# Minibinder edits against an HxlR-family regulator

The target was an HxlR-family transcriptional regulator from Bacteroidota.

Target sequence: MANTYERKIPLLDCGHEYIRKVLYGRWKIILLIYIADGISRPGELARNIPQASRRVLDSQLGQLLKHELISKKVFEGAVQHVEYQLTDLGRSLMLVIRIMGKWGNDHIEQLRKTVK

Starting binder: SEQASKDLIRYVRKVIDIAGEYDDPILAKARRELLPLLPRLEEAHAAGDVTEELVKEIEKVADGAWDHYQYNWVELAFEAGLLSPDDDAADDQ

Backbone model:
């Protein structure tokens, strides 16, 4: 008799698992918030997150680019640089991040007691 | 504020370190400019006398150096496949 067992939802192949992977990284949410607010230059981003090492920032920006949540625009000239901006996908994710932020702020007194 | 200038000192020190790691004339120029500015910032911080003029001068040089580092030593390497963002295992653990 053929194997008739089938899972209703594939284990670890769902939207929650993918969003967990996409947002994994201590600085990714604040980077998205800053870029959404118009902080587009890498140096300015790094200056505003002094706790982050350069390697972690480089990695997490690279992952946001790889997942197409942000894009970059290259400016050529005597001193070349990049500016980051949200993609359409990144802007749609900001709606989710805002809701997460509201929930966190609404419950911040309770969360302070248990989250270390 | 006192915390803001302390954070700026921390940032400038990172830029100086980065600029010393690469054989790059733009980073070398920025490092030469930041090395004398750092003690001025540290002295002003200790005296509680960090001016907006000093901050703007430092930020312009430091941000420019970091912007250059990011494009030439990170982003181009990612695009060429010479570096992968997924290789960083130390996520502030």
């Amino acid at each position: 008799m053929a194997n008739t067992y089938e899972r209703k939802i594939p284990l670890l192949d769902c939207g929650h698992e993918y969003i967990r992977k996409v947002l994994y990284g201590r600085w990714k949410i604040i980077l998205l918030i800053y870029i959404a607010d118009g902080i587009s230059r890498p140096g300015e981003l790094a200056r505003n997150i002094p706790q982050a090492s350069r390697r972690v920032l480089d990695s997490q920006l690279g992952q946001l680019l790889k997942h197409e949540l942000i894009s970059k625009k290259v400016f050529e000239g005597a001193v070349q640089h990049v500016e980051y901006q949200l993609t359409d996908l990144g802007r749609s994710l900001m709606l989710v991040i805002r809701i997460m932020g509201k929930w966190g702020n609404d419950h911040i007194e309770q969360l302070r007691k248990t989250v270390k | 504020s006192e915390q803001a200038s302390k954070d700026l000192i921390r940032y400038v020190r990172k830029v100086i370190d980065i600029a010393g790691e690469y054989d790059d004339p733009i980073l070398a120029k920025a490092r030469r400019e930041l090395l004398p500015l750092l003690p001025r910032l540290e002295e002003a911080h200790a005296a509680g006398d960090v001016t907006e003029e000093l901050v703007k001068e430092i930020e312009k040089v430091a941000d420019g150096a970091w912007d250059h580092y990011q494009y030439n030593w990170v982003e181009l390497a990612f695009e060429a496949g010479l570096l992968s963002p997924d290789d960083d295992a130390a996520d502030d653990q």

All structures and outcomes here are model predictions, not experimental results.

## The tail and helix 3

Round 1 made binder edits F78P, A90L and D92T. F78 had packed on target G62 and D92 on target R26, while A90 had no stable partner. The variant was predicted to bind far more loosely than the starting design, which remained the template. No reliable pose emerged, possibly because proline disrupted helix 3.

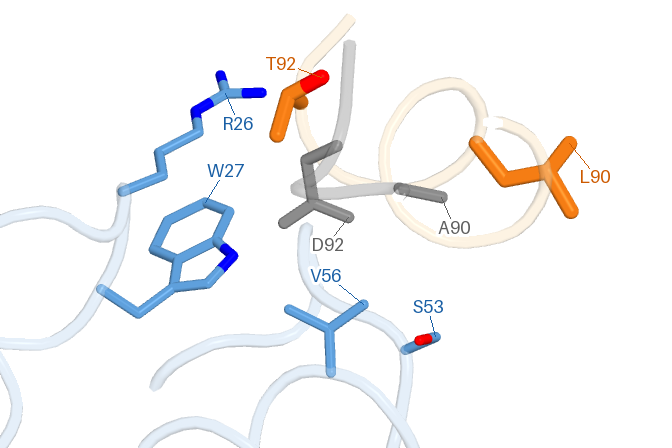
D92T and A90L near target R26, W27, S53 and V56, with old side chains gray, new ones orange and target residues blue. Here and below, any dashes link polar atoms that lie close in one sampled model; the text counts only contacts that most of the models share.

Round 2 combined P36D, W66Y and Q70H. P36 had no lasting target contact, W66 lay against target P42, G43, A46 and R54, and Q70 touched P42 and hydrogen-bonded to Y84. Under these edits, predicted affinity went down. Y66 and H70 both gained hydrogen bonds to target D58, but Y66 left R54 and the binder's E79 lost its salt bridge to target K72. D36 made no steady contact.

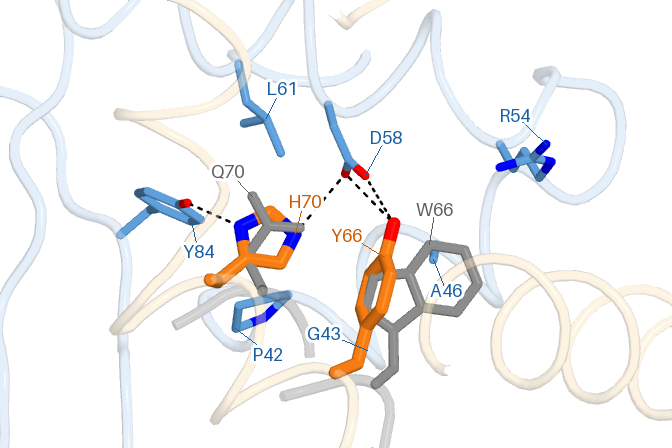
W66Y and Q70H among target P42, R54, D58 and Y84.

Round 3 repeated W66Y and Q70H with N72I, at a residue that had only grazed target Q80. This variant was expected to bind far more avidly than the template, and replaced it. Y66 kept all the tryptophan's packing partners, H70 kept the bond to target Y84, and both hydrogen-bonded to target D58, plausibly satisfying its carboxylate. Neither I72 nor round 2's D36 held a target contact, so the opposite outcomes may reflect effects within the binder's fold.

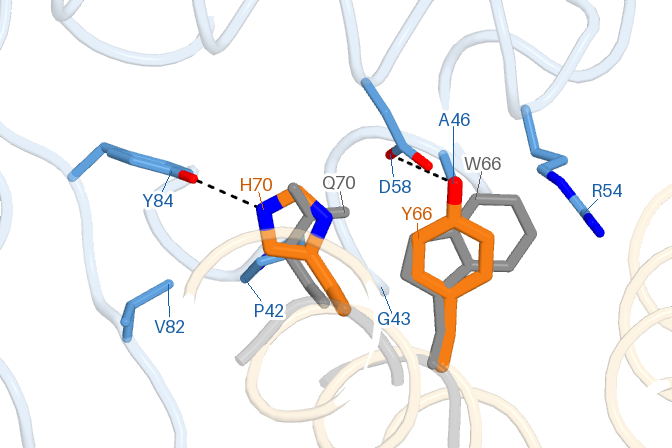
W66Y and Q70H beside target A46, R54, D58 and Y84.

Round 4 examined H70L, Y71L and E75Y. H70 had bonded to target D58 and Y84, Y71 had packed on V74 and Q80 through V82, and E75 had engaged K72, V82 and Y84. Predicted binding was greatly diminished, with no dependable pose. Leucine could not supply histidine's hydrogen bonds, one possible cause.

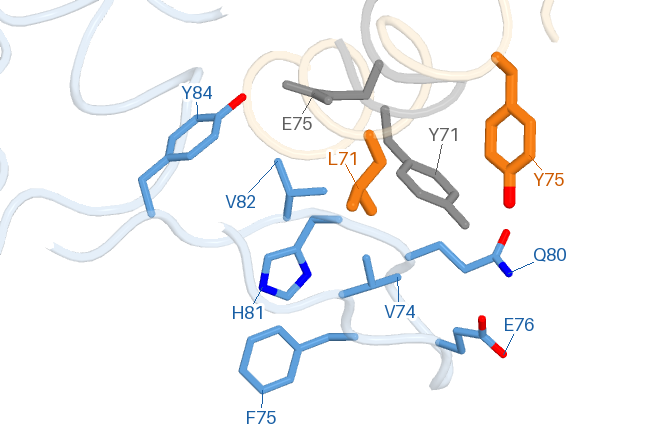
E75Y and Y71L laid onto the template's pose, near target V74, Q80, V82 and Y84.

## Helix 1 and the center of the interface

Round 5 introduced Y11I, K14G and P85T. Y11 had bonded to the target backbone at G43 and packed on A46 and R47, K14 had bonded to the A52 backbone, and P85 had rested on S59, G62 and Q63. The predicted effect was strongly detrimental, and the pose was uncertain. Both helix 1 replacements lacked side-chain hydrogen-bond donors, and glycine may also have weakened the helix.

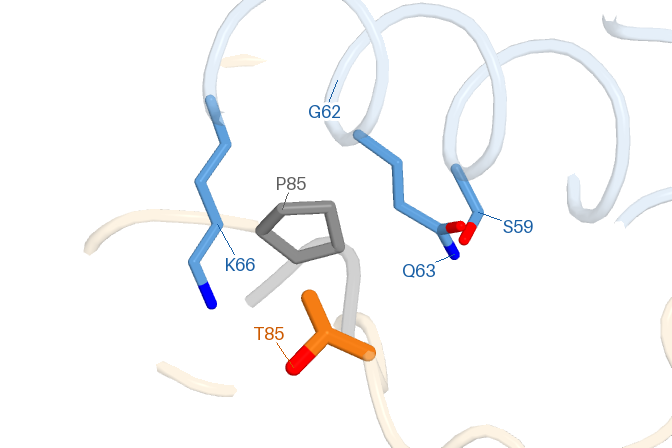
P85T laid onto the template's pose, beside target S59, G62, Q63 and K66.

Round 6 made E21I, Y66N and Q93G. E21 had formed a salt bridge with target R54, Y66 had spanned P42 to D58, and Q93 had brushed R26. The variant was expected to bind much more loosely and had no trustworthy pose. Losing both the acid and the aromatic ring beside R54 was a plausible cause.

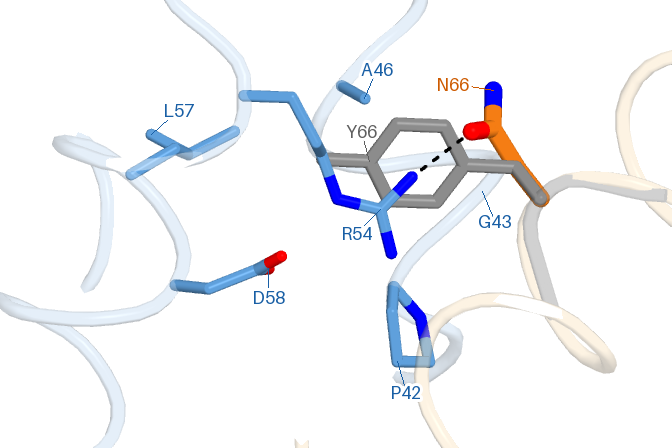
Y66N among target P42, A46, R54 and D58.

Round 7 combined E21D, P85I and D91T. E21 had paired with target R54, P85's backbone had bonded to S59 and Q63, and D91 had skimmed the surface around R26. Computed affinity fell sharply. D21 preserved the salt bridge, but I85 kept only packing on target G62 and Q63, T91 lost contact, and binder Y69 lost a hydrogen bond to R54. Proline's rigidity may have helped position the tail's backbone.

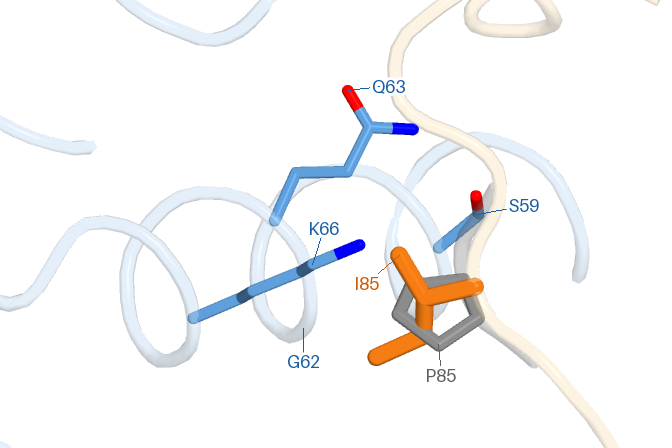
P85I beside target S59, G62 and Q63.

Round 8 paired H70K with the reversions Y66W and I72N. Y66 and H70 had both bonded to target D58, while I72 had no steady partner. The variant was predicted to bind far less avidly, and no clear pose formed. Flexible lysine may have substituted poorly for histidine, though the reversions could also account for the loss.

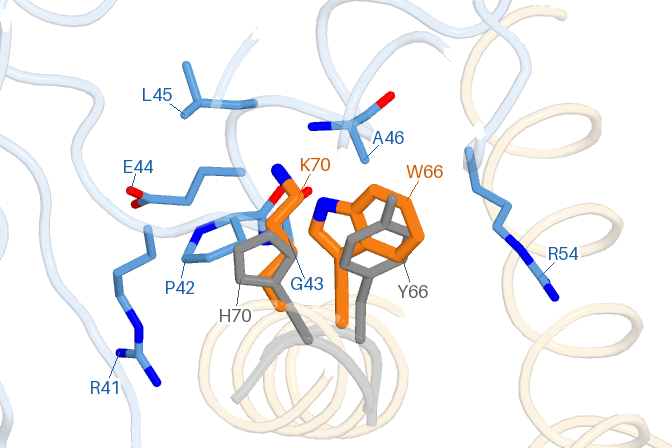
Y66W and H70K laid onto the template's pose, near target R41, P42, A46 and R54.

Round 9 examined L8N, D63R and Y66N. L8 had lightly touched target R47, D63 had formed a salt bridge with it, and Y66 had covered P42, G43, A46 and R54. Modelled binding was severely diminished, leaving the pose unresolved. R63 would probably repel R47, and N66 again removed the ring.

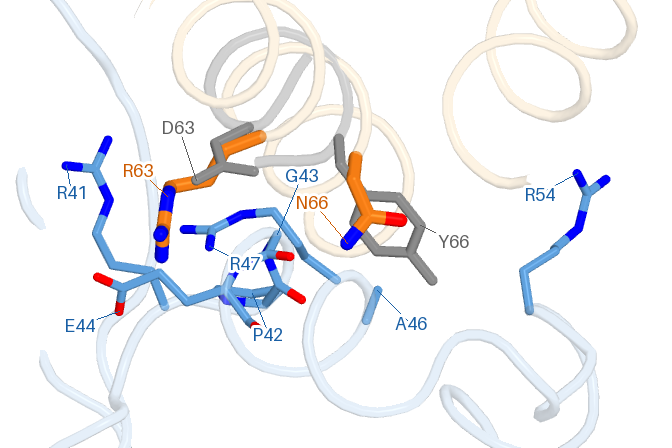
Y66N and D63R laid onto the template's pose, near target P42, R47 and R54.

Round 10 introduced Y22R, D63N and D91E. Y22 had grazed target R54, D63 had paired with R47, and D91 had lain loosely near R26. The computed effect was highly unfavorable, without a reliable pose. Removing an acid near one target arginine and adding a positive charge near another probably worsened the electrostatic match.

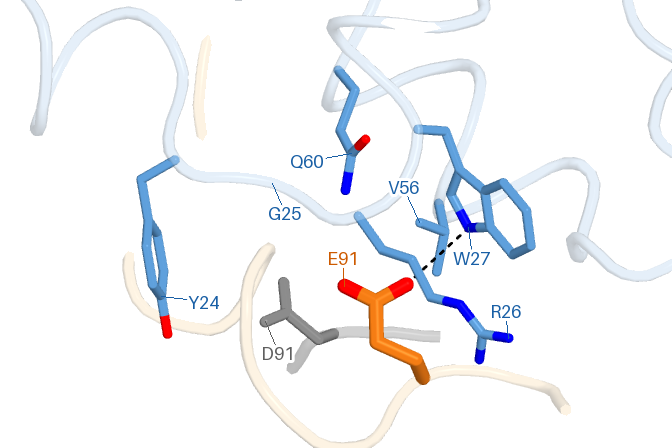
D91E near target Y24, R26, V56 and Q60.

## The flanks and the aromatic cluster

Round 11 made I18W, P85T and D88S. I18 had packed on target R54, P85 had held S59, G62 and Q63, and D88 had brushed R55, V56 and S59. The variant was predicted to bind more loosely. W18 still packed on R54, but T85 only grazed target Q63 and K66, and S88 only Y24. As in round 7, losing the backbone bonds at position 85 may have loosened the tail.

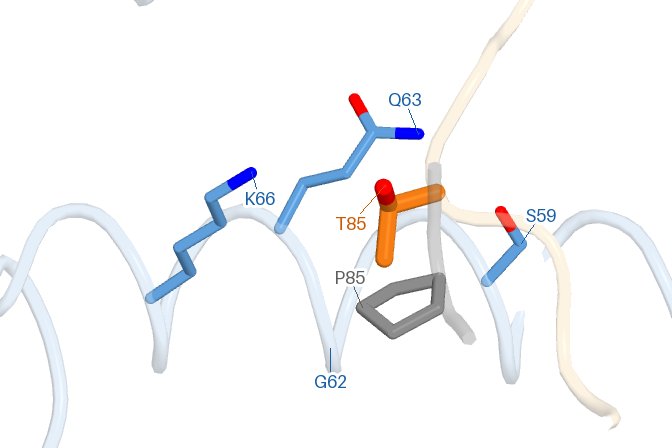
P85T beside target S59, G62, Q63 and K66.

Round 12 combined D7T, Y66F and Y71R. D7 had touched target P50, Y66 had bonded to D58, and Y71 had lain on the patch around V82. Predicted affinity dropped steeply, and no pose was well defined. Phenylalanine lacked the hydroxyl for D58, and arginine probably suited the valine-containing patch poorly.

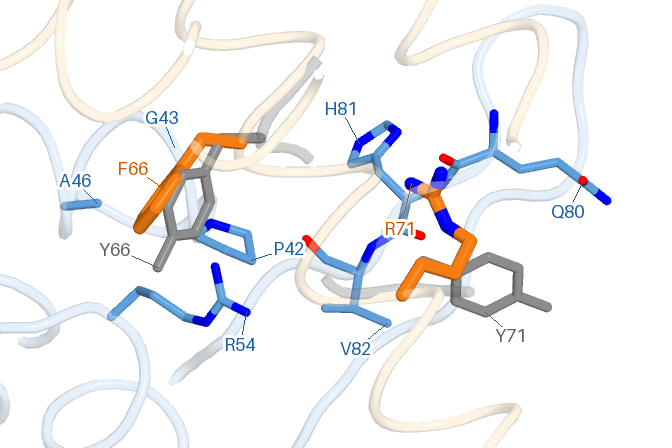
Y66F and Y71R laid onto the template's pose, near target P42, R54, Q80 and V82.

Round 13 tested E21K, H70Y and E75Y. E21 had paired with target R54, H70 with D58 and Y84, and E75 with K72 and Y84. The variant was predicted to bind less avidly. Y70 added packing on target L61 and V82 but lost the D58 hydrogen bond, and Y75 packed on L65, K72 and V74 while bonding to K72. K21 placed a like charge beside R54, which may have offset the added packing.

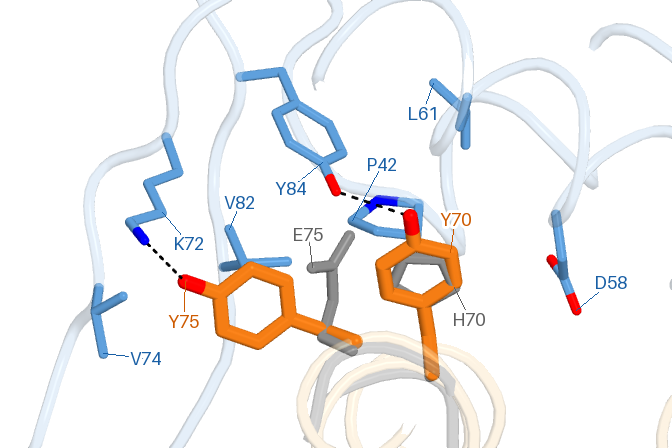
H70Y and E75Y among target D58, L61, K72 and Y84.

Round 14 examined E21Y, Y66F and Q93H. E21 had bridged to target R54, Y66 had bonded to D58, and Q93 had barely reached R26. Predicted binding was greatly reduced. The pose shifted, and Y21 and H93 held no steady contacts. F66 kept its packing but lost the D58 bond, suggesting that packing alone could not replace the lost polar pairs.

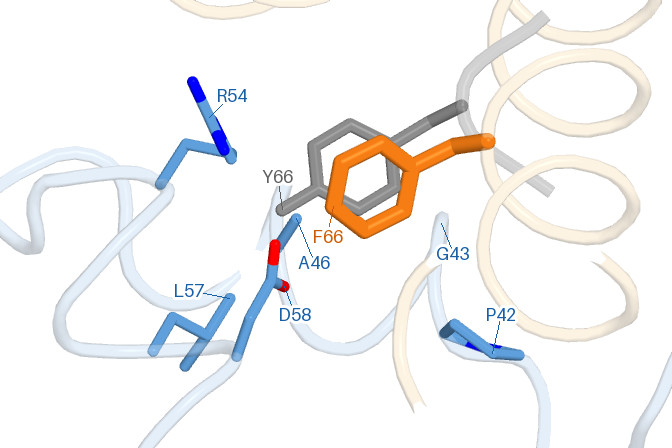
Y66F among target P42, A46, R54 and D58.

## Contacts around the target's basic residues

Round 15 introduced R10N, Y11L and E21Q. R10 had packed on target P50, Y11 had engaged G43, A46 and R47, and E21 had paired with R54. The modelled effect was strongly detrimental, with no credible pose. Losing Y11's hydroxyl and E21's charge together may have unseated helix 1.

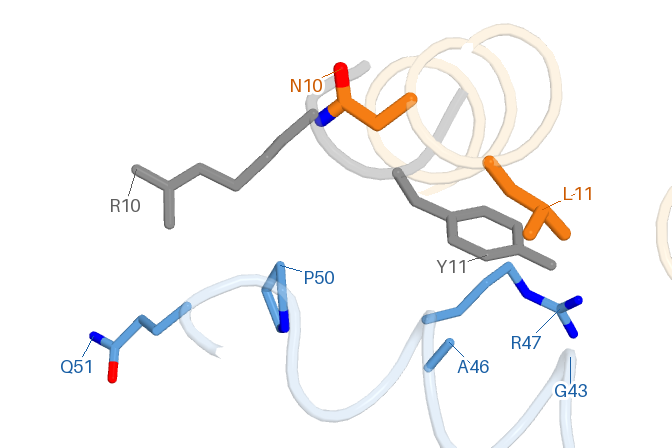
Y11L and R10N near target G43, A46, R47 and P50.

Round 16 made E43A, E59S and E75I. E43 had no lasting target contact, E59 had formed a salt bridge with target R47, and E75 had engaged K72, V82 and Y84. The variant was predicted to bind more tightly and became the template. S59 and I75 packed on R47 and K72 without salt bridges, while A43 stayed off the interface. Binder L8, I26 and D63 gained packing on target R47, V79 and G43, respectively. The lost bridges may have been dispensable because binder D63 and E79 still paired with R47 and K72, but no single edit could be credited.

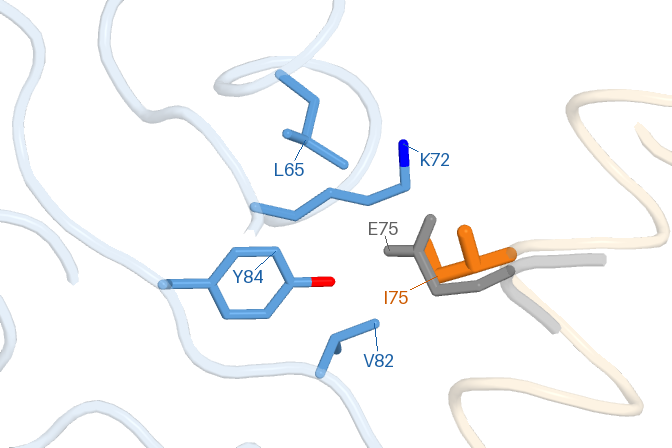
E75I near target L65, K72, V82 and Y84.

## What the target wants

The best design came from round 16 and carried E43A, E59S, W66Y, Q70H, N72I and E75I. It was predicted to bind far more tightly than the starting design, with a confidently modelled interface.

Final binder: SEQASKDLIRYVRKVIDIAGEYDDPILAKARRELLPLLPRLEAAHAAGDVTEELVKEISKVADGAYDHYHYIWVILAFEAGLLSPDDDAADDQ

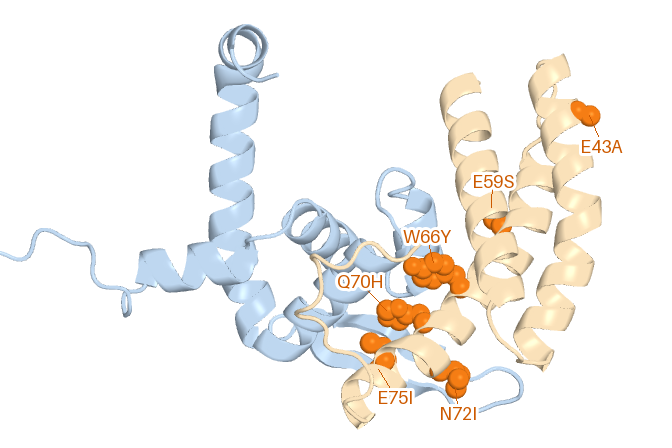
The whole final complex, with the target pale blue, the binder pale orange and side chains differing from the start as orange spheres.

Because edits always came in groups, individual preferences remained inferences. The predictions favored a helix 3 core of rings able to hydrogen-bond: binder Y66 packing on target P42, G43, A46 and R54 while bonding to D58, and binder H70 linking D58 and Y84. On either side, they favored keeping binder Y11 against target G43, A46 and R47, Y71 on the V82 patch, and P85 beside G62 and Q63.

The favored designs kept acids at binder positions 21, 63, 67, 79 and 86, facing target R54, R47, R41, K72 and K66, whereas positions 59 and 75 accepted serine and isoleucine. The predictions argued against positive charges near the target's arginines, loss of the ring or hydroxyl at 66, replacement of P85, and proline or glycine within the contacting helices.